Student: How can a binder grip a site where greasy side chains, which favor burial, lie among charged ones, which favor water?

Tutor: That is the problem posed by this hydrogenase maturation protease from Bacteroidota. Every structure and binding outcome here is computed, and none is measured.

Student: The target is: MLSPLSKLLNNPPGEILFVGIGNILRSDDGVGVYISNHIRPSEFISSLTVETSIENYIGKINKSDPGILILIDCVDFGQKPGYIELVPADKLTDLTFHTHNISLKKISELFNMPVLILGIQPVNTSFGEELTPVIKKTASIVLNLINKG

The starting binder, our first baseline, is: MFHRRSRRARRRRRGRRDLGDDDEEIAAALPRIDRLQPMMRRIQRALKEMRSSSSSSSSSIAEAIERIMYGLEKLYLAAQRLKGALQAMEDAA

Predicted structure:
């Protein structure tokens, strides 16, 4: 499931920039933000937490010119909660659970480097709830892989 | 620190000249916006507790709580928009 991410981390095409997307007030919709806030930077790994405003970071991201961009967000894959997949952004339909109106696929077209989506299937995105235990466990697995450095 | 009093005397050297001060204000504002996040989470938790309390079973109180929760999310989204705009201005310098 995370084999493509592991391969990328072991043979990075330059800097990997992880971008945390989501609404922290809506349960599992905060998972991207949670992950990006806990990534430990290293020689080839950096992170940026944009929450619900990625469109305002396009200039910053393009200027920093990472070798690859990984957007971390909730995605409805129609799978079991906690399912996770690394998907090229150009293959993503507009299935994200974030609260702003901008399609993740459309915004990804404005970046000057390859864009992948690290999508996580939520249990729920109810307002007023924290991350569910299932999604916290998924986030911990991802973080252990990224931070193993 | 030598530099504030003498910089003001020399500010017109480049012709454009308050961008450094604007950049400092923007940089100072960003962490203040980030401090709103834990406050919003505390308010959210308090509202959730009020919603699930037996004393909040009245429909008018429940409705008021839901309206406040909706307003809190709108405030959060607006704060994120402001943070993004400030970040974009800082990066465009």
């Amino acid at each position: 499931m995370l084999s493509p991410l592991s391969k990328l981390l072991n043979n990075p095409p330059g800097e990997i920039l992880f971008v945390g997307i989501g609404n922290i007030l809506r349960s599992d919709d905060g998972v991207g933000v949670y992950i990006s806030n806990h990534i430990r930077p290293s020689e080839f790994i950096s992170s940026l937490t944009v929450e619900t405003s990625i469109e305002n970071y396009i200039g910053k991201i393009n200027k920093s010119d990472p070798g690859i961009l990984i957007l971390i967000d909730c995605v409805d894959f129609g799978q079991k909660p906690g399912y996770i997949e690394l998907v090229p952004a150009d293959k993503l339909t507009d299935l994200t659970f974030h609260t702003h109106n901008i399609s993740l696929k459309k915004i990804s077209e404005l970046f000057n480097m390859p864009v992948l989506i690290l999508g996580i299937q939520p249990v729920n995105t109810s307002f007023g709830e924290e991350l569910t235990p299932v999604i916290k466990k998924t986030a911990s697995i991802v973080l252990n892989l990224i931070n193993k450095g | 620190m030598f530099h504030r009093r003498s910089r003001r005397a020399r500010r017109r050297r480049r012709g454009r000249r308050d961008l450094g001060d604007d950049d400092e204000e923007i940089a100072a504002a960003l962490p203040r916006i980030d401090r709103l996040q834990p406050m919003m989470r505390r308010i959210q938790r308090a509202l959730k507790e009020m919603r699930s309390s037996s004393s909040s079973s009245s429909s008018s109180i429940a409705e008021a709580i839901e309206r406040i929760m909706y307003g809190l999310e709108k405030l959060y989204l607006a704060a994120q928009r402001l943070k993004g705009a400030l970040q974009a201005m800082e990066d465009a310098a």

Binder Asp91, on helix 2, contacts target Lys60 and Lys63. What's the predicted outcome of Asp91Lys?

Tutor: No meaningful shift, although the variant's placement is uncertain. The acid seems inessential despite those lysines.

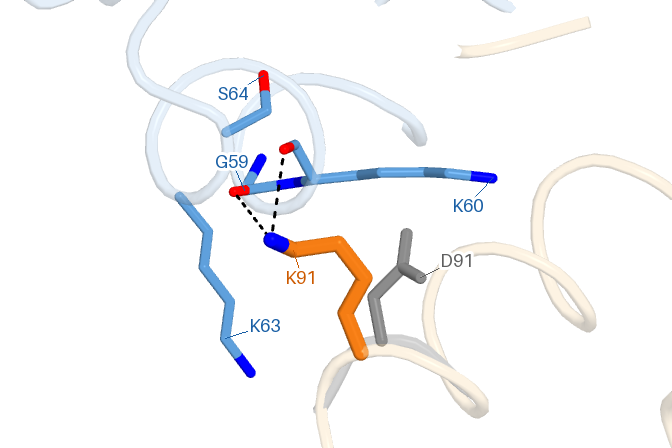
Asp91Lys near target Lys60 and Lys63, with the old side chain gray, the new one orange and target residues blue. These views use one predicted model apiece and draw its polar contacts as dashes; the description keeps to bonds found in a majority of the models.

Student: Ala85, on helix 2, grazes target Asn56. Is Ala85Thr likely to strengthen binding?

Tutor: No, it is predicted to be neutral. Threonine also just grazes Asn56, so its hydroxyl apparently adds little.

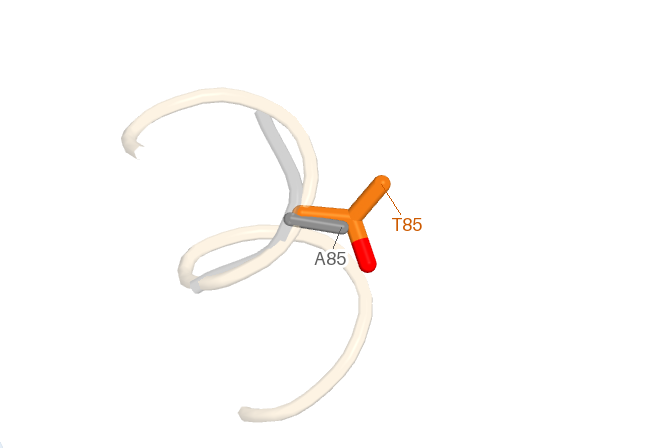
Ala85Thr, with no target residue close enough to draw.

Student: On helix 1, Gln44 contacts target Leu25 and Gly128, Arg45 pairs with Glu130, and Arg51 brushes Phe127 and Glu129. Do Gln44Arg, Arg45Lys and Arg51Pro together help or hurt?

Tutor: They hurt in the prediction, leaving no reliable pose. Proline may disrupt the helix, or arginine may sit badly against leucine, but the effects are inseparable.

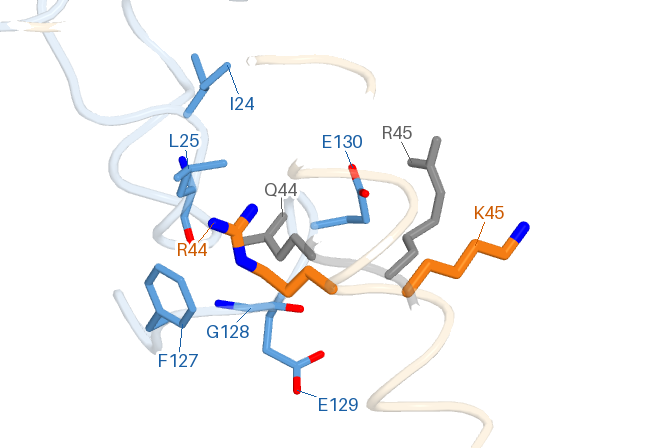
Gln44Arg and Arg45Lys overlaid on the baseline pose, near target Leu25, Gly128 and Glu130.

Student: On helix 2, Leu72 skims target Leu25 and Phe127, Glu73 contacts Asn23, Arg26 and Phe127, and Gly84 lies near Ser53, Asn56 and Tyr57. What comes of Leu72Val, Glu73Met and Gly84Ser?

Tutor: A predicted reduction, with uncertain docking. Methionine cannot keep the salt bridge to Arg26, and serine adds bulk near the target, but no single cause is established.

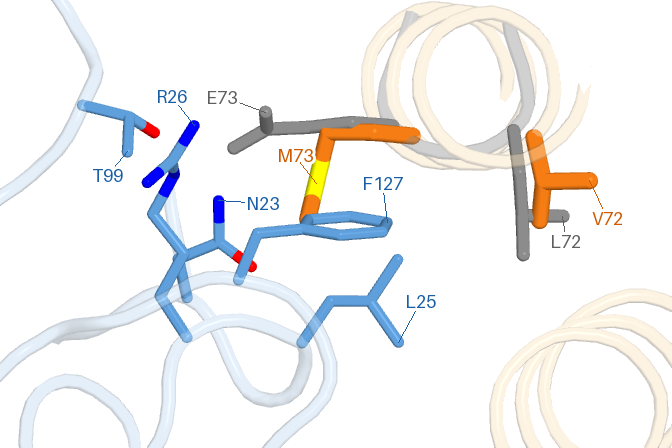
Glu73Met and Leu72Val overlaid on the baseline pose, near target Asn23, Arg26 and Phe127.

Student: Lys83, on helix 2, lightly touches target Tyr57. Is Lys83Met likely to strengthen binding?

Tutor: No, the prediction weakens and the pose becomes doubtful. So faint a contact doesn't explain that.

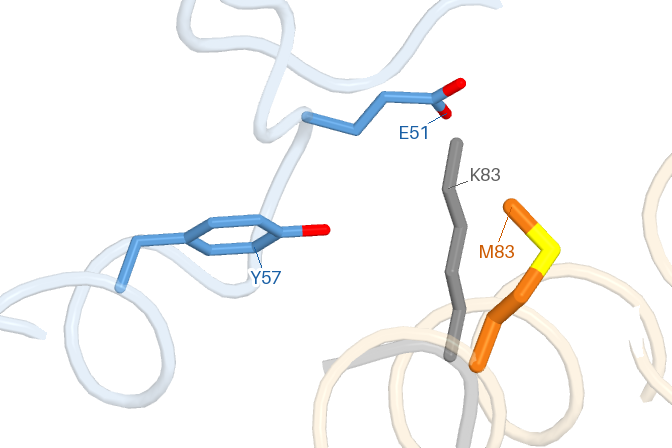
Lys83Met near target Glu51 and Tyr57.

Student: Arg41, on helix 1, rests on target Ile24, Arg81 brushes Ser53 and Asn56, and Asp91 meets Lys60 and Lys63. Do Arg41Met, Arg81Glu and Asp91Tyr help or hurt?

Tutor: Neither, as modelled. Met41 keeps the Ile24 contact and Tyr91 rests on Gly59. Glu81 hydrogen-bonds to Asn56 but approaches the like-charged Glu55, so gains and losses may cancel.

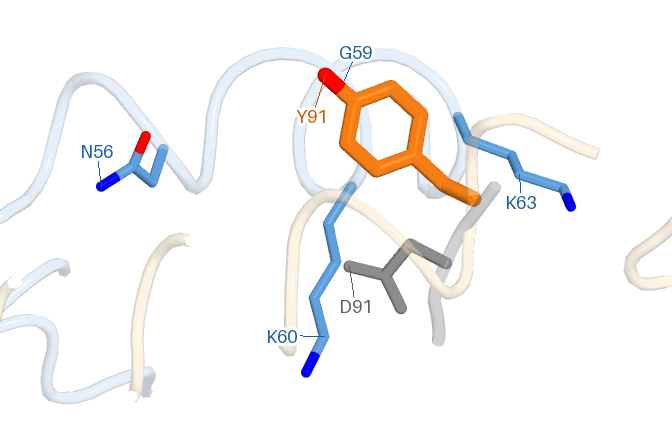
Asp91Tyr near target Gly59, Lys60 and Lys63.

Student: Gly84 barely reaches target Ser53, Asn56 and Tyr57. What's the expected outcome of Gly84Ala alone?

Tutor: A reduction, with no dependable pose. Alanine normally suits helices, so I infer that even a methyl group crowds the target here. That could also explain the variant containing Ser84.

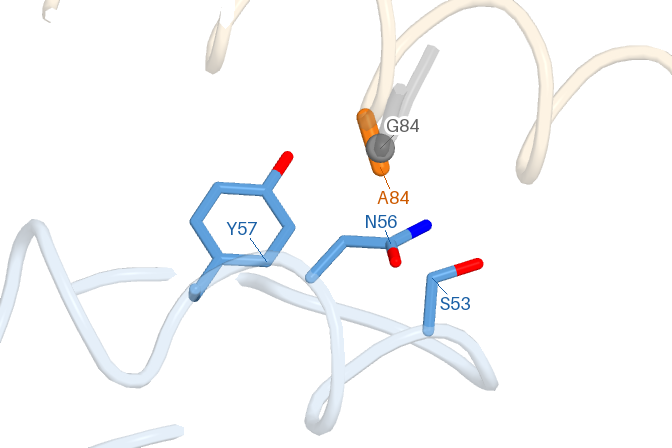
Gly84Ala near target Ser53, Asn56 and Tyr57.

Student: Gln37, on helix 1, contacts target Ile24 and Glu51, while Gln87, on helix 2, lies against Tyr57 and Lys60. Is combining Gln37Val and Gln87Val with Gly84Gln likely to strengthen binding?

Tutor: No, it is predicted to weaken it, and the placement is unclear. Crowding at binder position 84 could suffice, so the valines can't be judged.

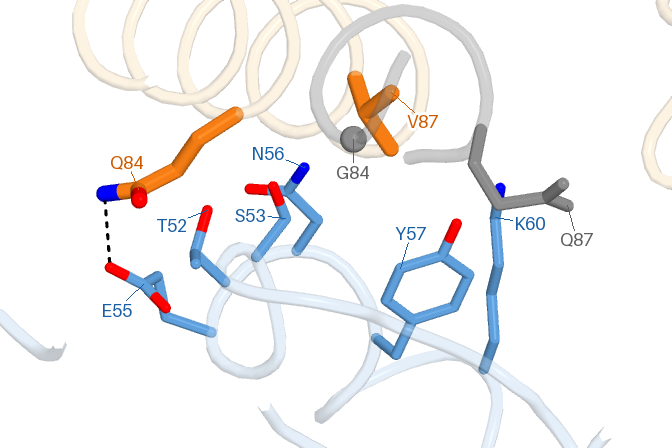
Gly84Gln and Gln87Val near target Asn56, Tyr57 and Lys60.

Student: Glu73 pairs with target Arg26, Arg81 skims Ser53 and Asn56, and Lys83 grazes Tyr57. Do Glu73Arg, Arg81Ile and Lys83Asn help or hurt?

Tutor: They are expected to hurt, and no convincing pose emerges. Arg73 might repel Arg26, but losing Lys83 is also suspect. The starting design remains the baseline.

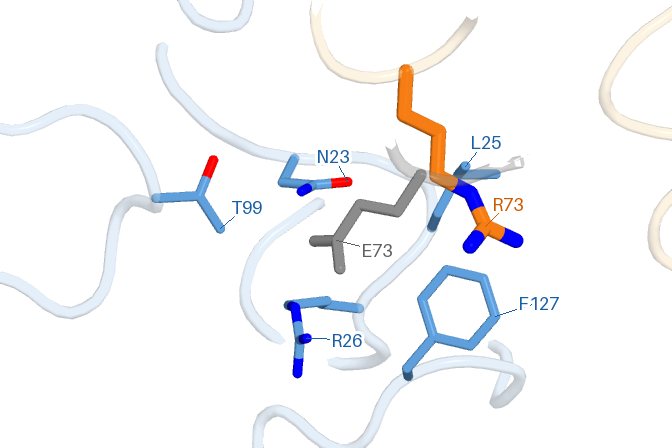
Glu73Arg overlaid on the baseline pose, near target Asn23, Arg26 and Phe127.

Student: Gln80, on helix 2, packs against target Glu51 and makes a backbone hydrogen bond with Ser53. What's the outcome of Gln80Val?

Tutor: A predicted improvement, making this the baseline. Valine keeps the Glu51 contact without that hydrogen bond, while binder Met69 reaches Gly128 and Glu73 reaches Leu25. A compact nonpolar side chain may let the helix settle better.

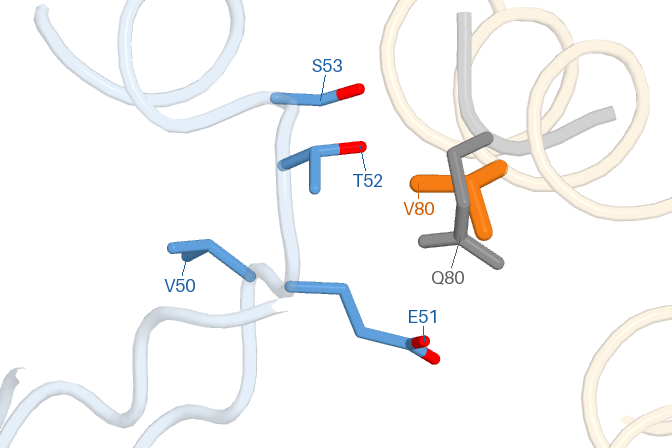
Gln80Val near target Glu51, Thr52 and Ser53.

Student: Binder Gln37 now touches target Ile24 and hydrogen-bonds to target Asn37 and Glu51. Is Gln37Glu likely to strengthen binding?

Tutor: No, predicted binding falls sharply and the pose is unreliable. The shape hardly changes, so the likely culprit is negative charge beside Glu51.

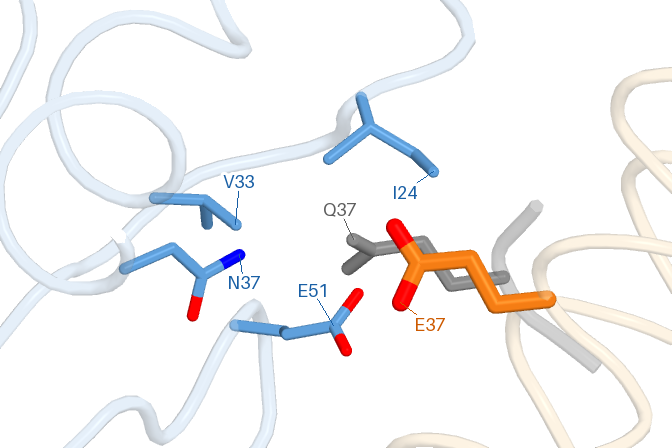
Gln37Glu overlaid on the baseline pose, near target Ile24, Asn37 and Glu51.

Student: Starting from that same glutamine, does Gln37Phe help or hurt?

Tutor: Neither, by prediction. The ring only brushes Ile24 and Glu51, while binder Tyr76 gains hydrogen bonds to the target backbone at Gly22 and Ile24. Glutamine's own bonds seem dispensable, which supports the charge explanation.

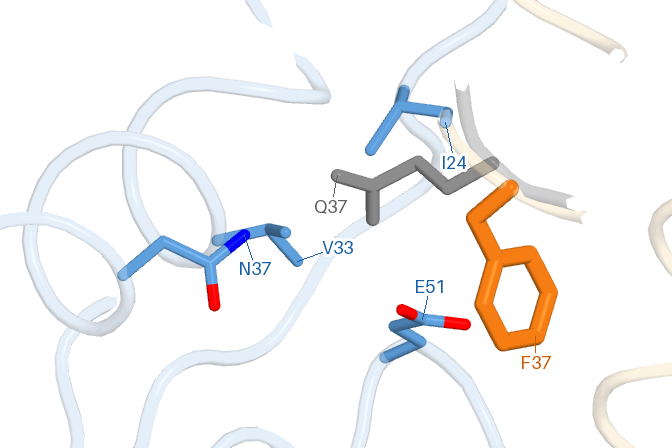
Gln37Phe near target Ile24, Asn37 and Glu51.

Student: Gln44 contacts target Leu25 and Gly128 and hydrogen-bonds to Leu25's backbone. Tyr70, on helix 2, grazes Phe127. What comes of Gln44Phe with Tyr70Glu?

Tutor: A large predicted improvement, and a new baseline. Phe44 lies against Leu25 and Phe127, Glu70 against Phe127, and binder Arg41 and Arg45 form salt bridges with Glu129. Burying a ring on greasy residues plausibly outweighs the lost hydrogen bond, though neither replacement appears alone.

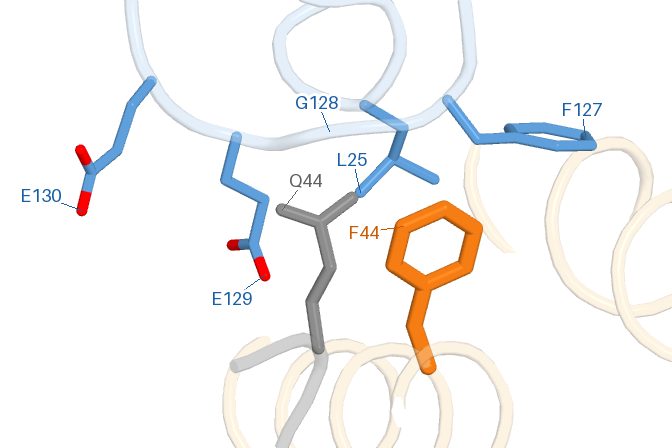
Gln44Phe near target Leu25, Phe127 and Gly128.

Student: Phe2, in a loop, and Met89, on helix 2, have no steady target contact, and Asp91 now just skims Lys60 and Lys63. Are Phe2Leu, Met89Leu and Asp91Thr likely to strengthen binding?

Tutor: No, they are modelled as neutral. Thr91 rests on Lys60 and neither leucine engages the target. Binder position 91 again looks tolerant.

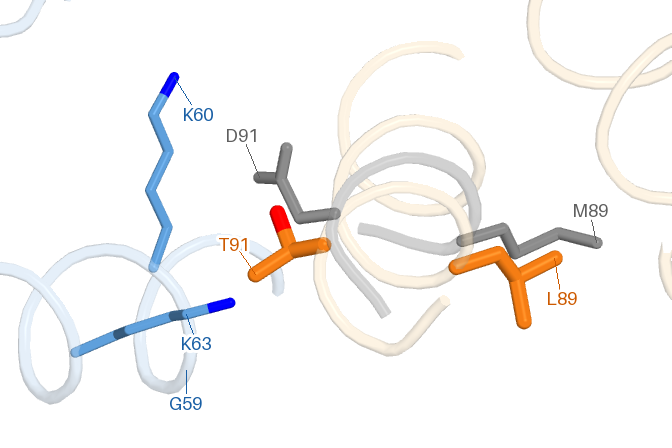
Asp91Thr and Met89Leu, with target Gly59, Lys60 and Lys63.

Student: Pro31, on helix 1, has no lasting target contact. Glu73 bonds with target Asn23 and Arg26 and touches Leu25 and Phe127, while Gln87 brushes Tyr57 and Lys60. Do Pro31Ala, Glu73Val and Gln87His help or hurt?

Tutor: They help in the prediction and join the baseline. Val73 keeps the Leu25 and Phe127 contacts without the polar bonds, and His87 packs against Tyr57. Ala31 stays clear of the target but may steady its helix. Credit can't be divided, yet the Arg26 salt bridge appears unnecessary in this setting.

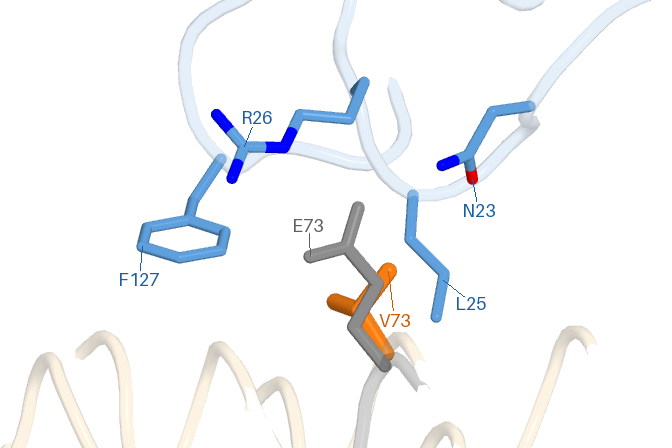
Glu73Val near target Leu25, Arg26 and Phe127.

Student: Arg11, in a loop, and Asp21, on helix 1, make no steady target contact. What's the outcome of Arg11Gln with Asp21Glu?

Tutor: No meaningful predicted shift, presumably because neither new residue engages the target either.

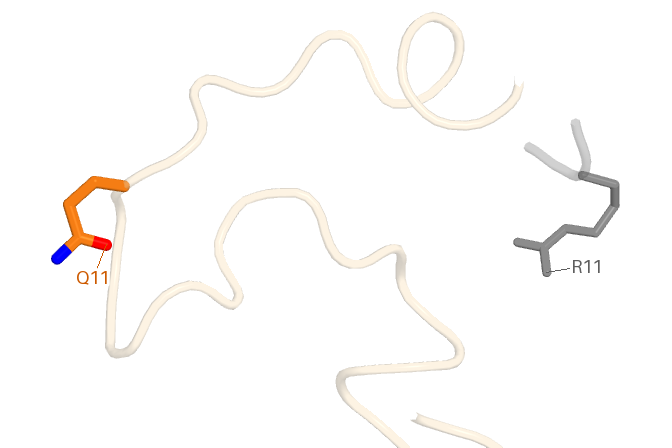
Arg11Gln with the old binder overlaid on the new pose and no target residue close enough to draw.

Student: Which design is best overall?

Tutor: The one carrying Gln80Val, Gln44Phe, Tyr70Glu, Pro31Ala, Glu73Val and Gln87His. It is predicted to bind far better than the start, with a confidently modelled interface.

Its sequence is: MFHRRSRRARRRRRGRRDLGDDDEEIAAALARIDRLQPMMRRIFRALKEMRSSSSSSSSSIAEAIERIMEGLVKLYLAAVRLKGALHAMEDAA

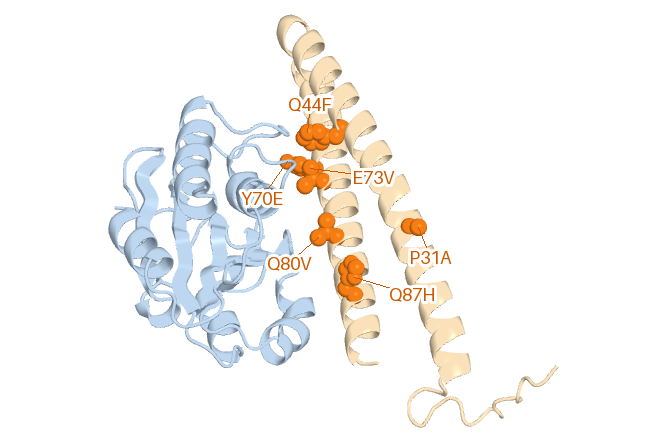
The whole final complex, with the target pale blue, the binder pale orange and changed side chains as orange spheres.

Student: What does this target want from a binder?

Tutor: The predictions favor nonpolar cover over target Ile24, Leu25 and Phe127, supplied by binder Phe44, Met69, Val73 and Tyr76, with Glu66 and Glu70 also flanking Phe127. Along helix 2, they favor compact Val80 against Glu51, glycine at 84 and the retained Lys83, with Leu77 on Asn23 and Thr52 and His87 on Tyr57. Binder Arg41 and Arg45 complement target Glu129, and Arg81 pairs with Glu55. Only Val80's gain is isolated; the other adopted replacements are supported as groups.

The predictions disfavor an acid at binder position 37, any added bulk at 84 and methionine at 83. Less certainly, they disfavor arginine at 44 or 73 and proline at 51.